# Substitutions in a minibinder against an Oscillospiraceae nucleotide kinase

The target is a nucleotide kinase from Oscillospiraceae, possibly just one domain of it.

Target sequence: MHLFLTGSVQIGKTTALNKTLKLLDVTPGGFRTYFGADRKSPHRYLYMSSAAEPRAFTPEHAIVEFSQDENGAPVRSILPRFEELGLQYLAEAPSYPLIVLDECGRLEQKLPRFRARVLELLEGDTPILGVVRQDAMGWLEEIRNHPKVQLITVTEQNRDELPQQLTRYYAPFIQSPKSPKEE

Starting binder: NEMMELFQEYKAALEEIASRMSPEQAARFRAQMPFYLKNFMEDLIRDDENGGLPGLLREYLKESQ

Structure prediction before any mutation:
Amino acid sequence: MHLFLTGSVQIGKTTALNKTLKLLDVTPGGFRTYFGADRKSPHRYLYMSSAAEPRAFTPEHAIVEFSQDENGAPVRSILPRFEELGLQYLAEAPSYPLIVLDECGRLEQKLPRFRARVLELLEGDTPILGVVRQDAMGWLEEIRNHPKVQLITVTEQNRDELPQQLTRYYAPFIQSPKSPKEE
Amino acid sequence: NEMMELFQEYKAALEEIASRMSPEQAARFRAQMPFYLKNFMEDLIRDDENGGLPGLLREYLKESQ
């Protein structure tokens, strides 16, 4: 079963995920999305990087631009890098022992190949630790209701215990390879 | 139109995925494809009506009641 965290904004979903990755001591594939220092500005960017790499805040990693039109109304523009980086990261993801999808949200609904590839990964055998928004969208319902997905709602009451619980769940999937030869 | 182009792109992507699966896996995946395609079109229509600023604002105001 793939485990997907959900819950209200800022409840600590990404924090729980990151603590779990540290406890597992594993390099995941997949993607992370995040804002930069401009996150409260009306003109700002959402970024994406591989879950295997540190967060980057350069133009090459910008996937959505938030801005305003000539009347001051908010505008969202999906940038070409969203699909380019997303498809790259999702293509590489099964080569890792664990896939991270942080966060599946509204913006991906307009990216046909990205959306289809996520469905393909859900059918696969590489375990996924994901984060999915609570929005009432069919694309997100396809994740939440997928037969291979178990949904975990993060609350103030359970968030401190989740990293250890998730670690116990995923450790068997990660800890079974033959010892690799090292130099 | 743009919506139909995205729909056809999604359909093609799902077919390509099914072609990479084992016959048993592909059969299960193809059984879900009508649902995936319906949801895709519904999401695009919903985003056009509610996914822009007016739609997001309506959702926000509903939650603050």

Every structure and binding effect here is predicted by computation; none has been measured.

## D to Y at position 43, D to Q at position 47

Binder D43 forms a salt bridge with target R115 and hydrogen bonds to the G138 and W139 backbone, while binder D47 engages target Q109 and K110. The modelled interface deteriorates, and the starting design remains the incumbent. In a shifted pose, Y43 rests against target Q109 and K110, and Q47 finds no steady partner. Removing two acids from a basic patch is the likely cost.

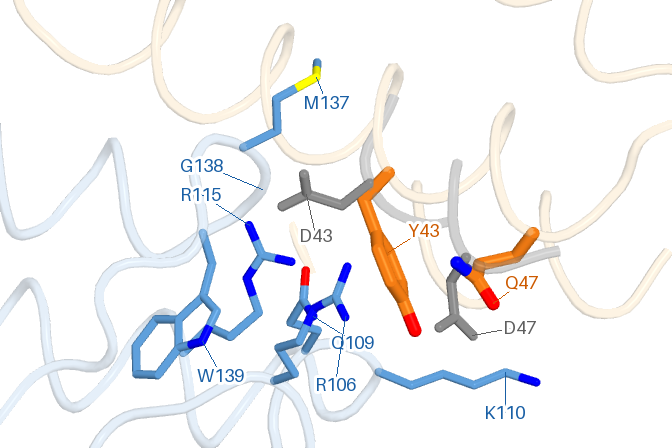
Positions 43 (D to Y) and 47 (D to Q) near target Q109, K110 and R115, with old side chains gray, new ones orange and target residues blue. The close-ups each come from a single predicted structure, whose polar contacts are dashed; the discussion ignores those that don't recur across predictions.

## L to Q at position 6, D to A at position 47

Binder L6 lies against target P112, and D47 pairs with target K110. This mutant comes out far behind in the prediction, with no reliable placement. Losing either a nonpolar contact or a salt bridge could be responsible.

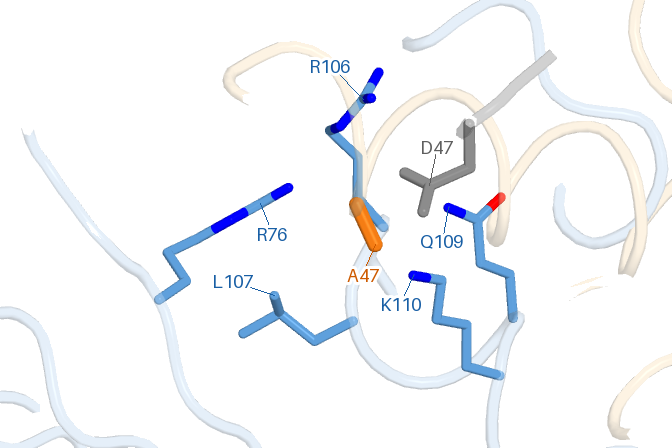
D to A at position 47, overlaid on the incumbent's pose near target Q109 and K110.

## Y to H at position 10, L to F at position 44

Binder Y10 covers target P112, R115 and A116 and hydrogen bonds to R115; binder L44 leans on target K110. Computed binding goes down sharply, and the pose is uncertain. Histidine may offer too little nonpolar surface, or phenylalanine too much bulk.

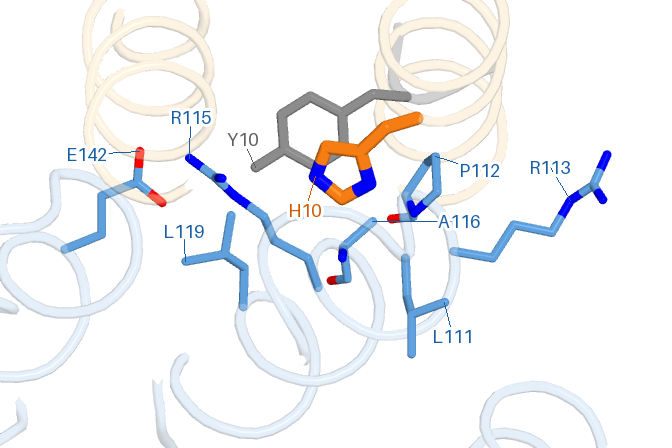
Y to H at position 10, overlaid on the incumbent's pose near target P112, R115 and A116.

## L to F at position 6, R to K at position 46

Binder L6 touches target P112, whereas R46 only grazes target A136, M137 and G138. The mutant is expected to be a much weaker binder. F6 still meets P112 and K46 brushes M137, but the pose moves and binder D47 loses its hydrogen bond to target Q109. These modest differences do not fully explain the drop.

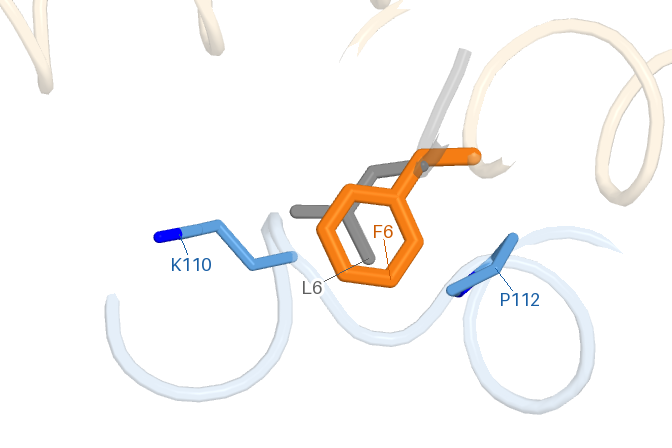
L to F at position 6, beside target K110 and P112.

## L to Y at position 6, I to L at position 17

Both positions lie in the binder's first helix, L6 against target P112 and I17 against target A116 and E120. The modelled interface deteriorates greatly, leaving no dependable pose. A ring may fit poorly at position 6, though leucine's different branching could also matter.

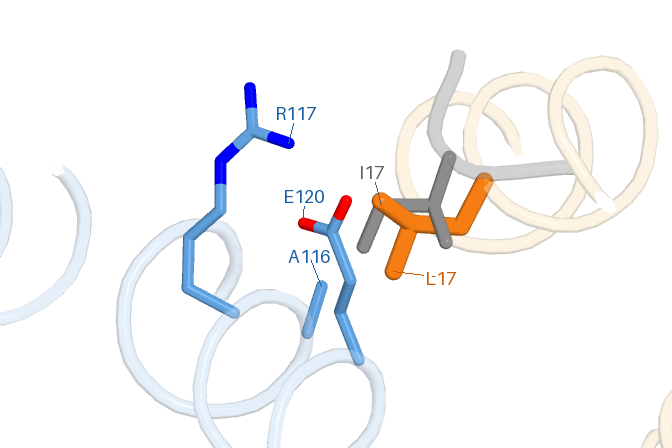
I to L at position 17, beside target A116, R117 and E120.

## Y to E at position 10, F to K at position 35

Binder Y10 sits over target P112, R115 and A116, and F35 skims target E142. Computed binding falls steeply, with no settled arrangement. Although each new charge could have an opposite charge nearby, that probably cannot replace aromatic packing.

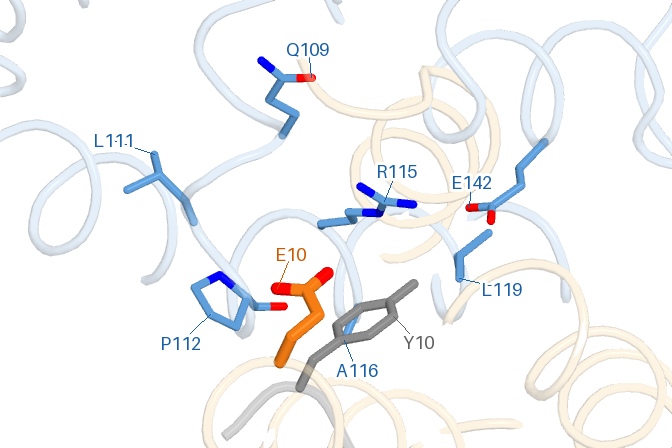
Y to E at position 10, overlaid on the incumbent's pose near target P112, R115 and A116.

## E to T at position 9, Y to A at position 10, D to R at position 43

Binder E9 forms a salt bridge with target R113, while Y10 and D43 both hold target R115. The mutant lands far behind in the prediction and cannot be placed reliably. Two acids and a ring vanish together, and R43 would probably repel R115.

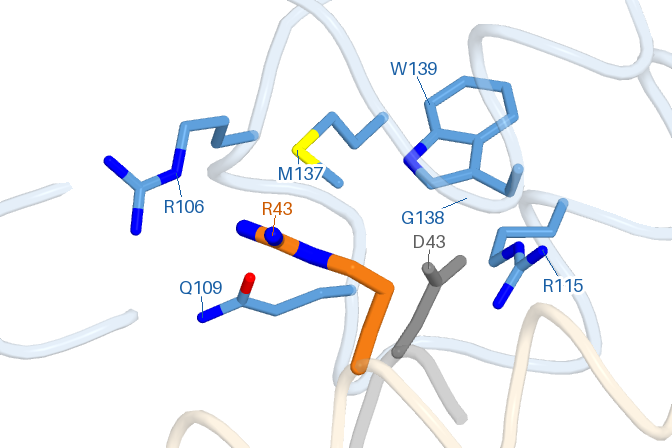
D to R at position 43, beside target R115, G138 and W139.

## R to H at position 20, R to D at position 46

Binder R20 pairs with target E120, and R46 lightly touches the target loop around M137. A much weaker binder is expected. Neither new residue keeps a steady contact, and the shifted pose costs binder D43 and D47 their hydrogen bonds to target G138 and Q109. The missing E120 salt bridge plausibly contributes.

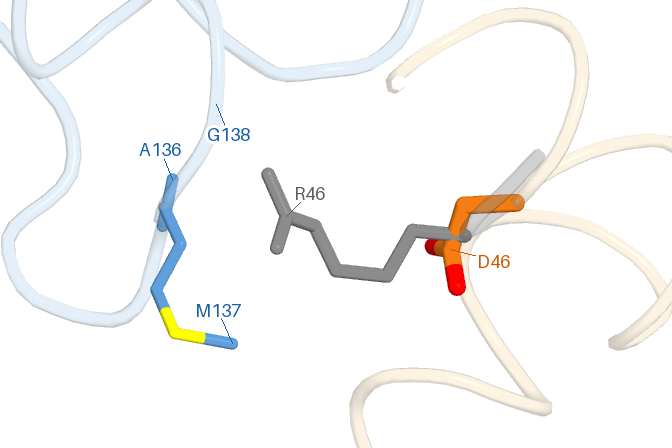
R to D at position 46, beside target A136, M137 and G138.

## F to L at position 29, R to P at position 46, N to Y at position 50

Binder F29 rests on target E123, R46 grazes the target's M137 loop, and N50 has no steady partner. Computed binding drops heavily, and no trustworthy pose emerges. Proline may distort the second helix, but the substitutions cannot be separated.

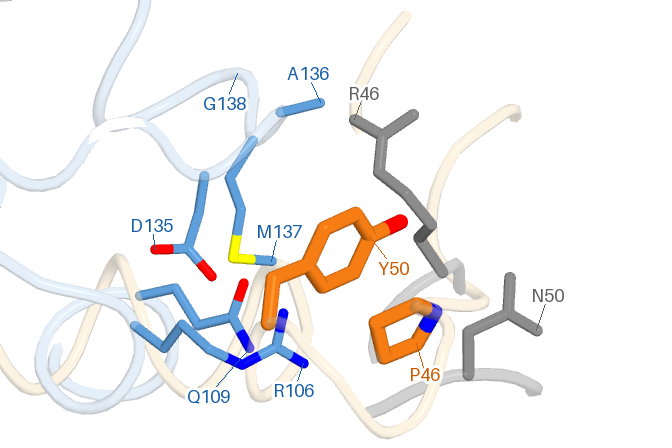
R to P at position 46 and N to Y at position 50, overlaid on the incumbent's pose near target A136, M137 and G138.

## R to Y at position 20, F to I at position 40

Binder R20 bridges to target E120, and F40 lies against target P112 and R115. The modelled interface deteriorates severely, with the placement unresolved. Tyrosine cannot form the salt bridge, and isoleucine probably covers less surface than the ring.

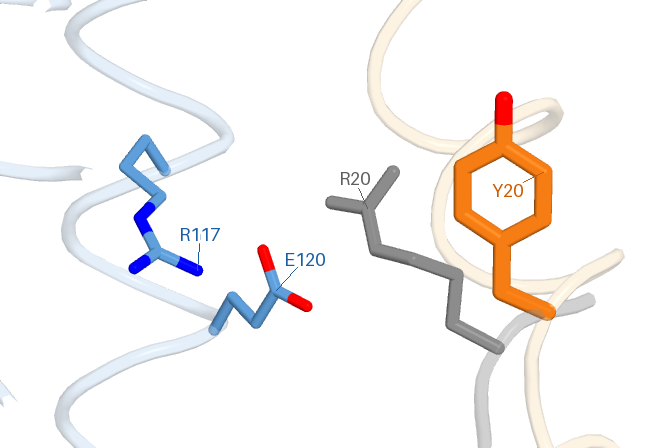
R to Y at position 20, overlaid on the incumbent's pose near target R117 and E120.

## L to V at position 6, Y to W at position 10

Binder L6 and Y10 share target P112. This mutant comes out far behind in the prediction, without a convincing pose. Both replacements can pack against nonpolar surfaces, so shape is the likely problem: valine is shorter and tryptophan wider.

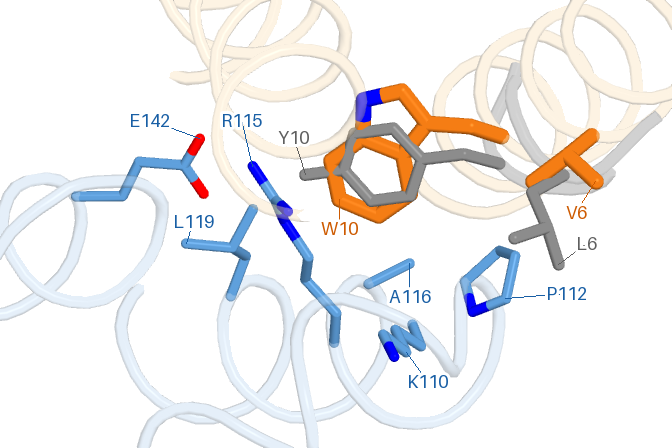
L to V at position 6 and Y to W at position 10, beside target P112, R115 and A116.

## Q to H at position 25, R to M at position 46, L to E at position 56

Binder Q25 hydrogen bonds to the backbone of target E123, while R46 and L56 merely brush the target's M137 loop and R76, respectively. Computed binding goes down. H25 scarcely reaches E123, and the other two make no steady contact, so the lost hydrogen bond may matter.

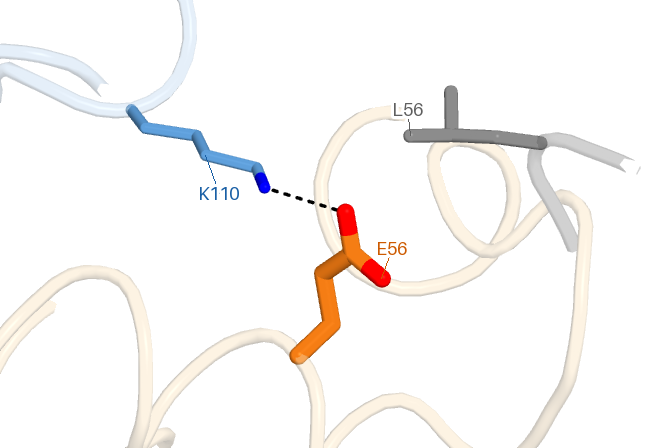
L to E at position 56 near target K110, with the old binder overlaid on the new pose.

## L to R at position 44, R to Y at position 46, D to L at position 47

Binder L44 and D47 both contact target K110, and R46 skirts the target's M137 loop. The mutant is expected to be a far weaker binder, and its pose is undetermined. Adding a positive charge beside K110 while removing its acidic partner is probably unfavorable.

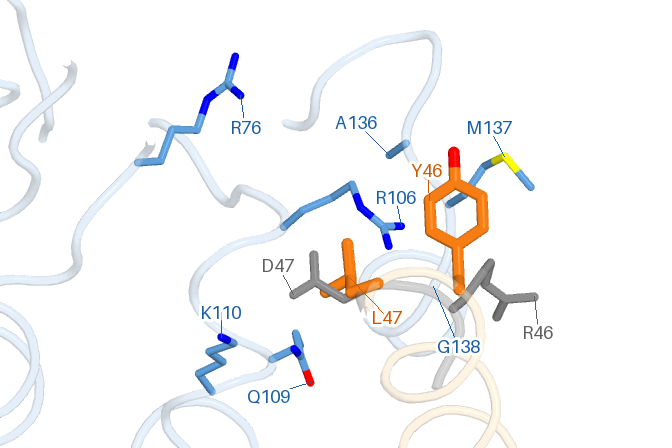
R to Y at position 46 and D to L at position 47, near target Q109, K110 and M137.

## Q to R at position 32, L to G at position 44

Binder Q32 has no steady target contact, while L44 presses on target K110. Computed binding goes down by a large margin, with no reliable pose. Glycine removes that packing and may loosen the helix. The starting design is still the incumbent.

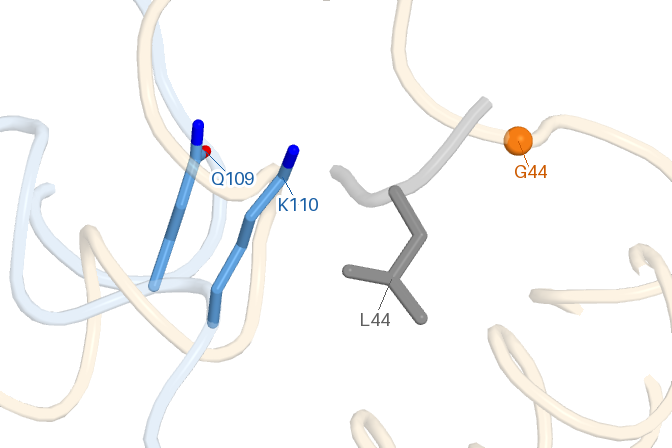
L to G at position 44, overlaid on the incumbent's pose near target Q109 and K110.

## Y to F at position 10, L to D at position 61, K to R at position 62

Binder Y10 packs against target P112, R115 and A116 and hydrogen bonds to R115; L61 and K62, in the third helix, have no steady partners. The modelled interface improves, and this mutant becomes the incumbent.

F10 keeps the packing without the hydrogen bond. Given the H, E, A and W mutants, a six-membered ring seems to be what suits this site. The pose shifts, with R62 reaching target T33, L46 and the E103 backbone, and D61 grazing target V9 and R133. Binder F29 and F35 gain packing on target L119 and E142, respectively. The added contacts may explain the gain, but no single substitution can be credited.

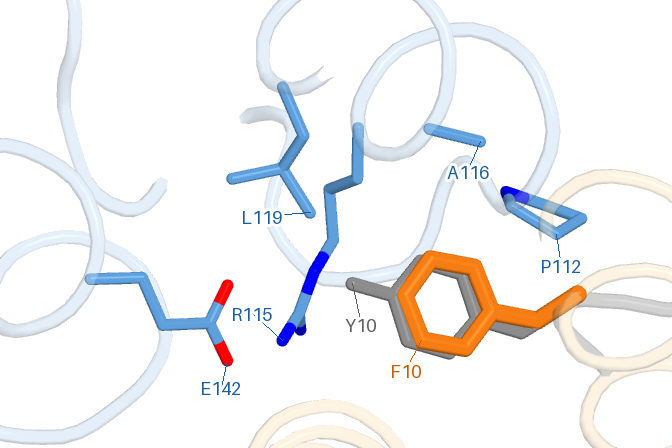
Y to F at position 10, beside target P112, R115 and A116.

## I to A at position 17, Q to R at position 32

In the incumbent, I17 touches target A116 and E120, and Q32 has no steady partner. The mutant comes out ahead in the prediction and takes over as incumbent.

A17 retains E120, and R32 meets target P147. As the pose shifts, binder A13 settles on target R113 and binder Q25 hydrogen bonds to target D125. Alanine may let the helix sit closer than isoleucine or leucine would, though its effect is not isolated. The presence of R32 here suggests that G44 was the main liability in their earlier pairing.

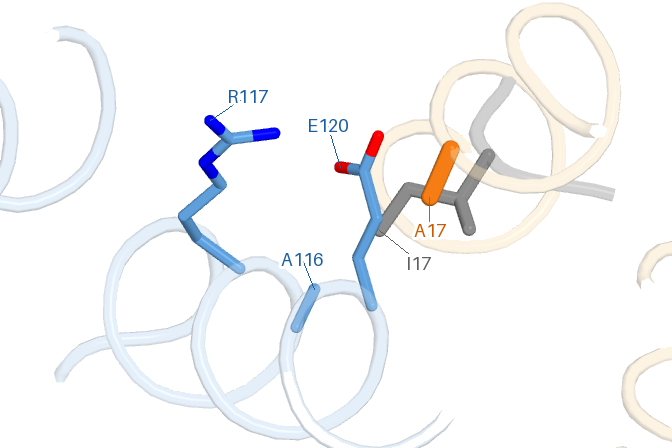
I to A at position 17, beside target A116, R117 and E120.

## L to A at position 6, E to W at position 9, E to T at position 63

Binder L6 and E9 lie against target P112, with E9 also touching target R113. Binder E63 now forms salt bridges with target R106 and R133. Computed binding goes down, so the incumbent stays. A6 and W9 hardly reach P112, and T63 has no steady contact. Thinner packing and lost salt bridges probably both contribute.

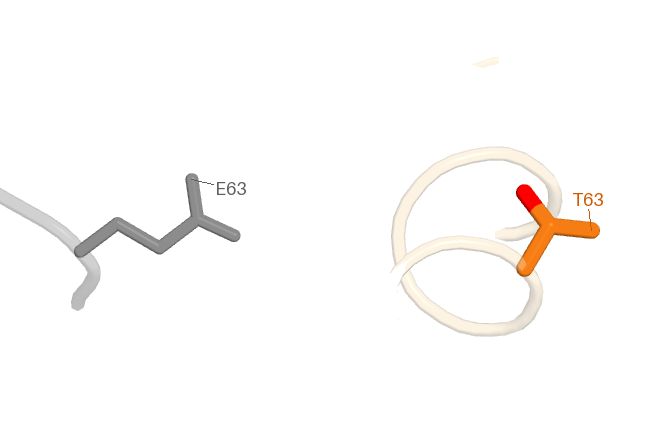
E to T at position 63, with the old binder overlaid on the new pose and no target residue close enough to draw.

## The final design

The best design carries F10, A17, R32, D61 and R62. It is expected to be a much stronger binder than the starting design, and its interface is predicted with confidence.

Final sequence: NEMMELFQEFKAALEEAASRMSPEQAARFRARMPFYLKNFMEDLIRDDENGGLPGLLREYDRESQ

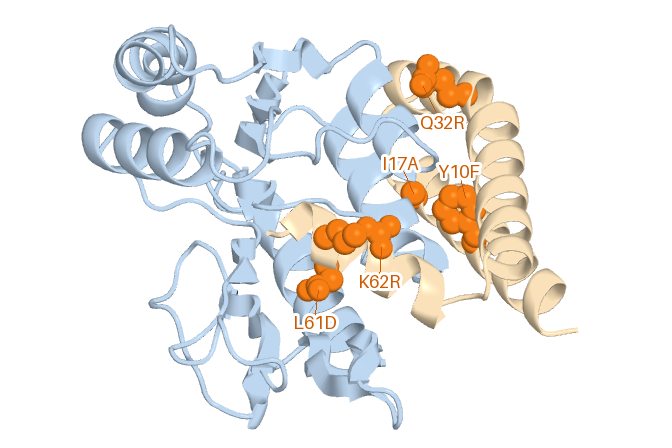
The final complex, with the target pale blue, the binder pale orange and side chains that differ from the start as orange spheres.

## What the target wants

The predictions favor nonpolar packing around target P112, R115 and A116, supplied by binder L6, F10, L14 and F40. Binder F29 and Y36 cover target L119, L44 rests on target K110, and a small residue appears to suit position 17.

Complementary charges surround this packing. Binder D43 and D47 pair with target R115 and K110, and binder R20 and R28 with target E120 and E123. In the final pose, the third helix presents E59, D61 and E63 to the target's R44, R76, R106 and R133, while its leucines at 53, 56 and 57 add packing. R62 does not keep its earlier contacts.

The predictions disfavor removing the acids at binder positions 43, 47 and 63, replacing L6, L44 or R20, and putting a smaller, charged or bulkier residue at position 10. Every mutant replacing binder R46 also falls behind, for reasons its faint contacts do not explain. Because substitutions always come in groups, these preferences remain inferences, firmest where several mutants agree.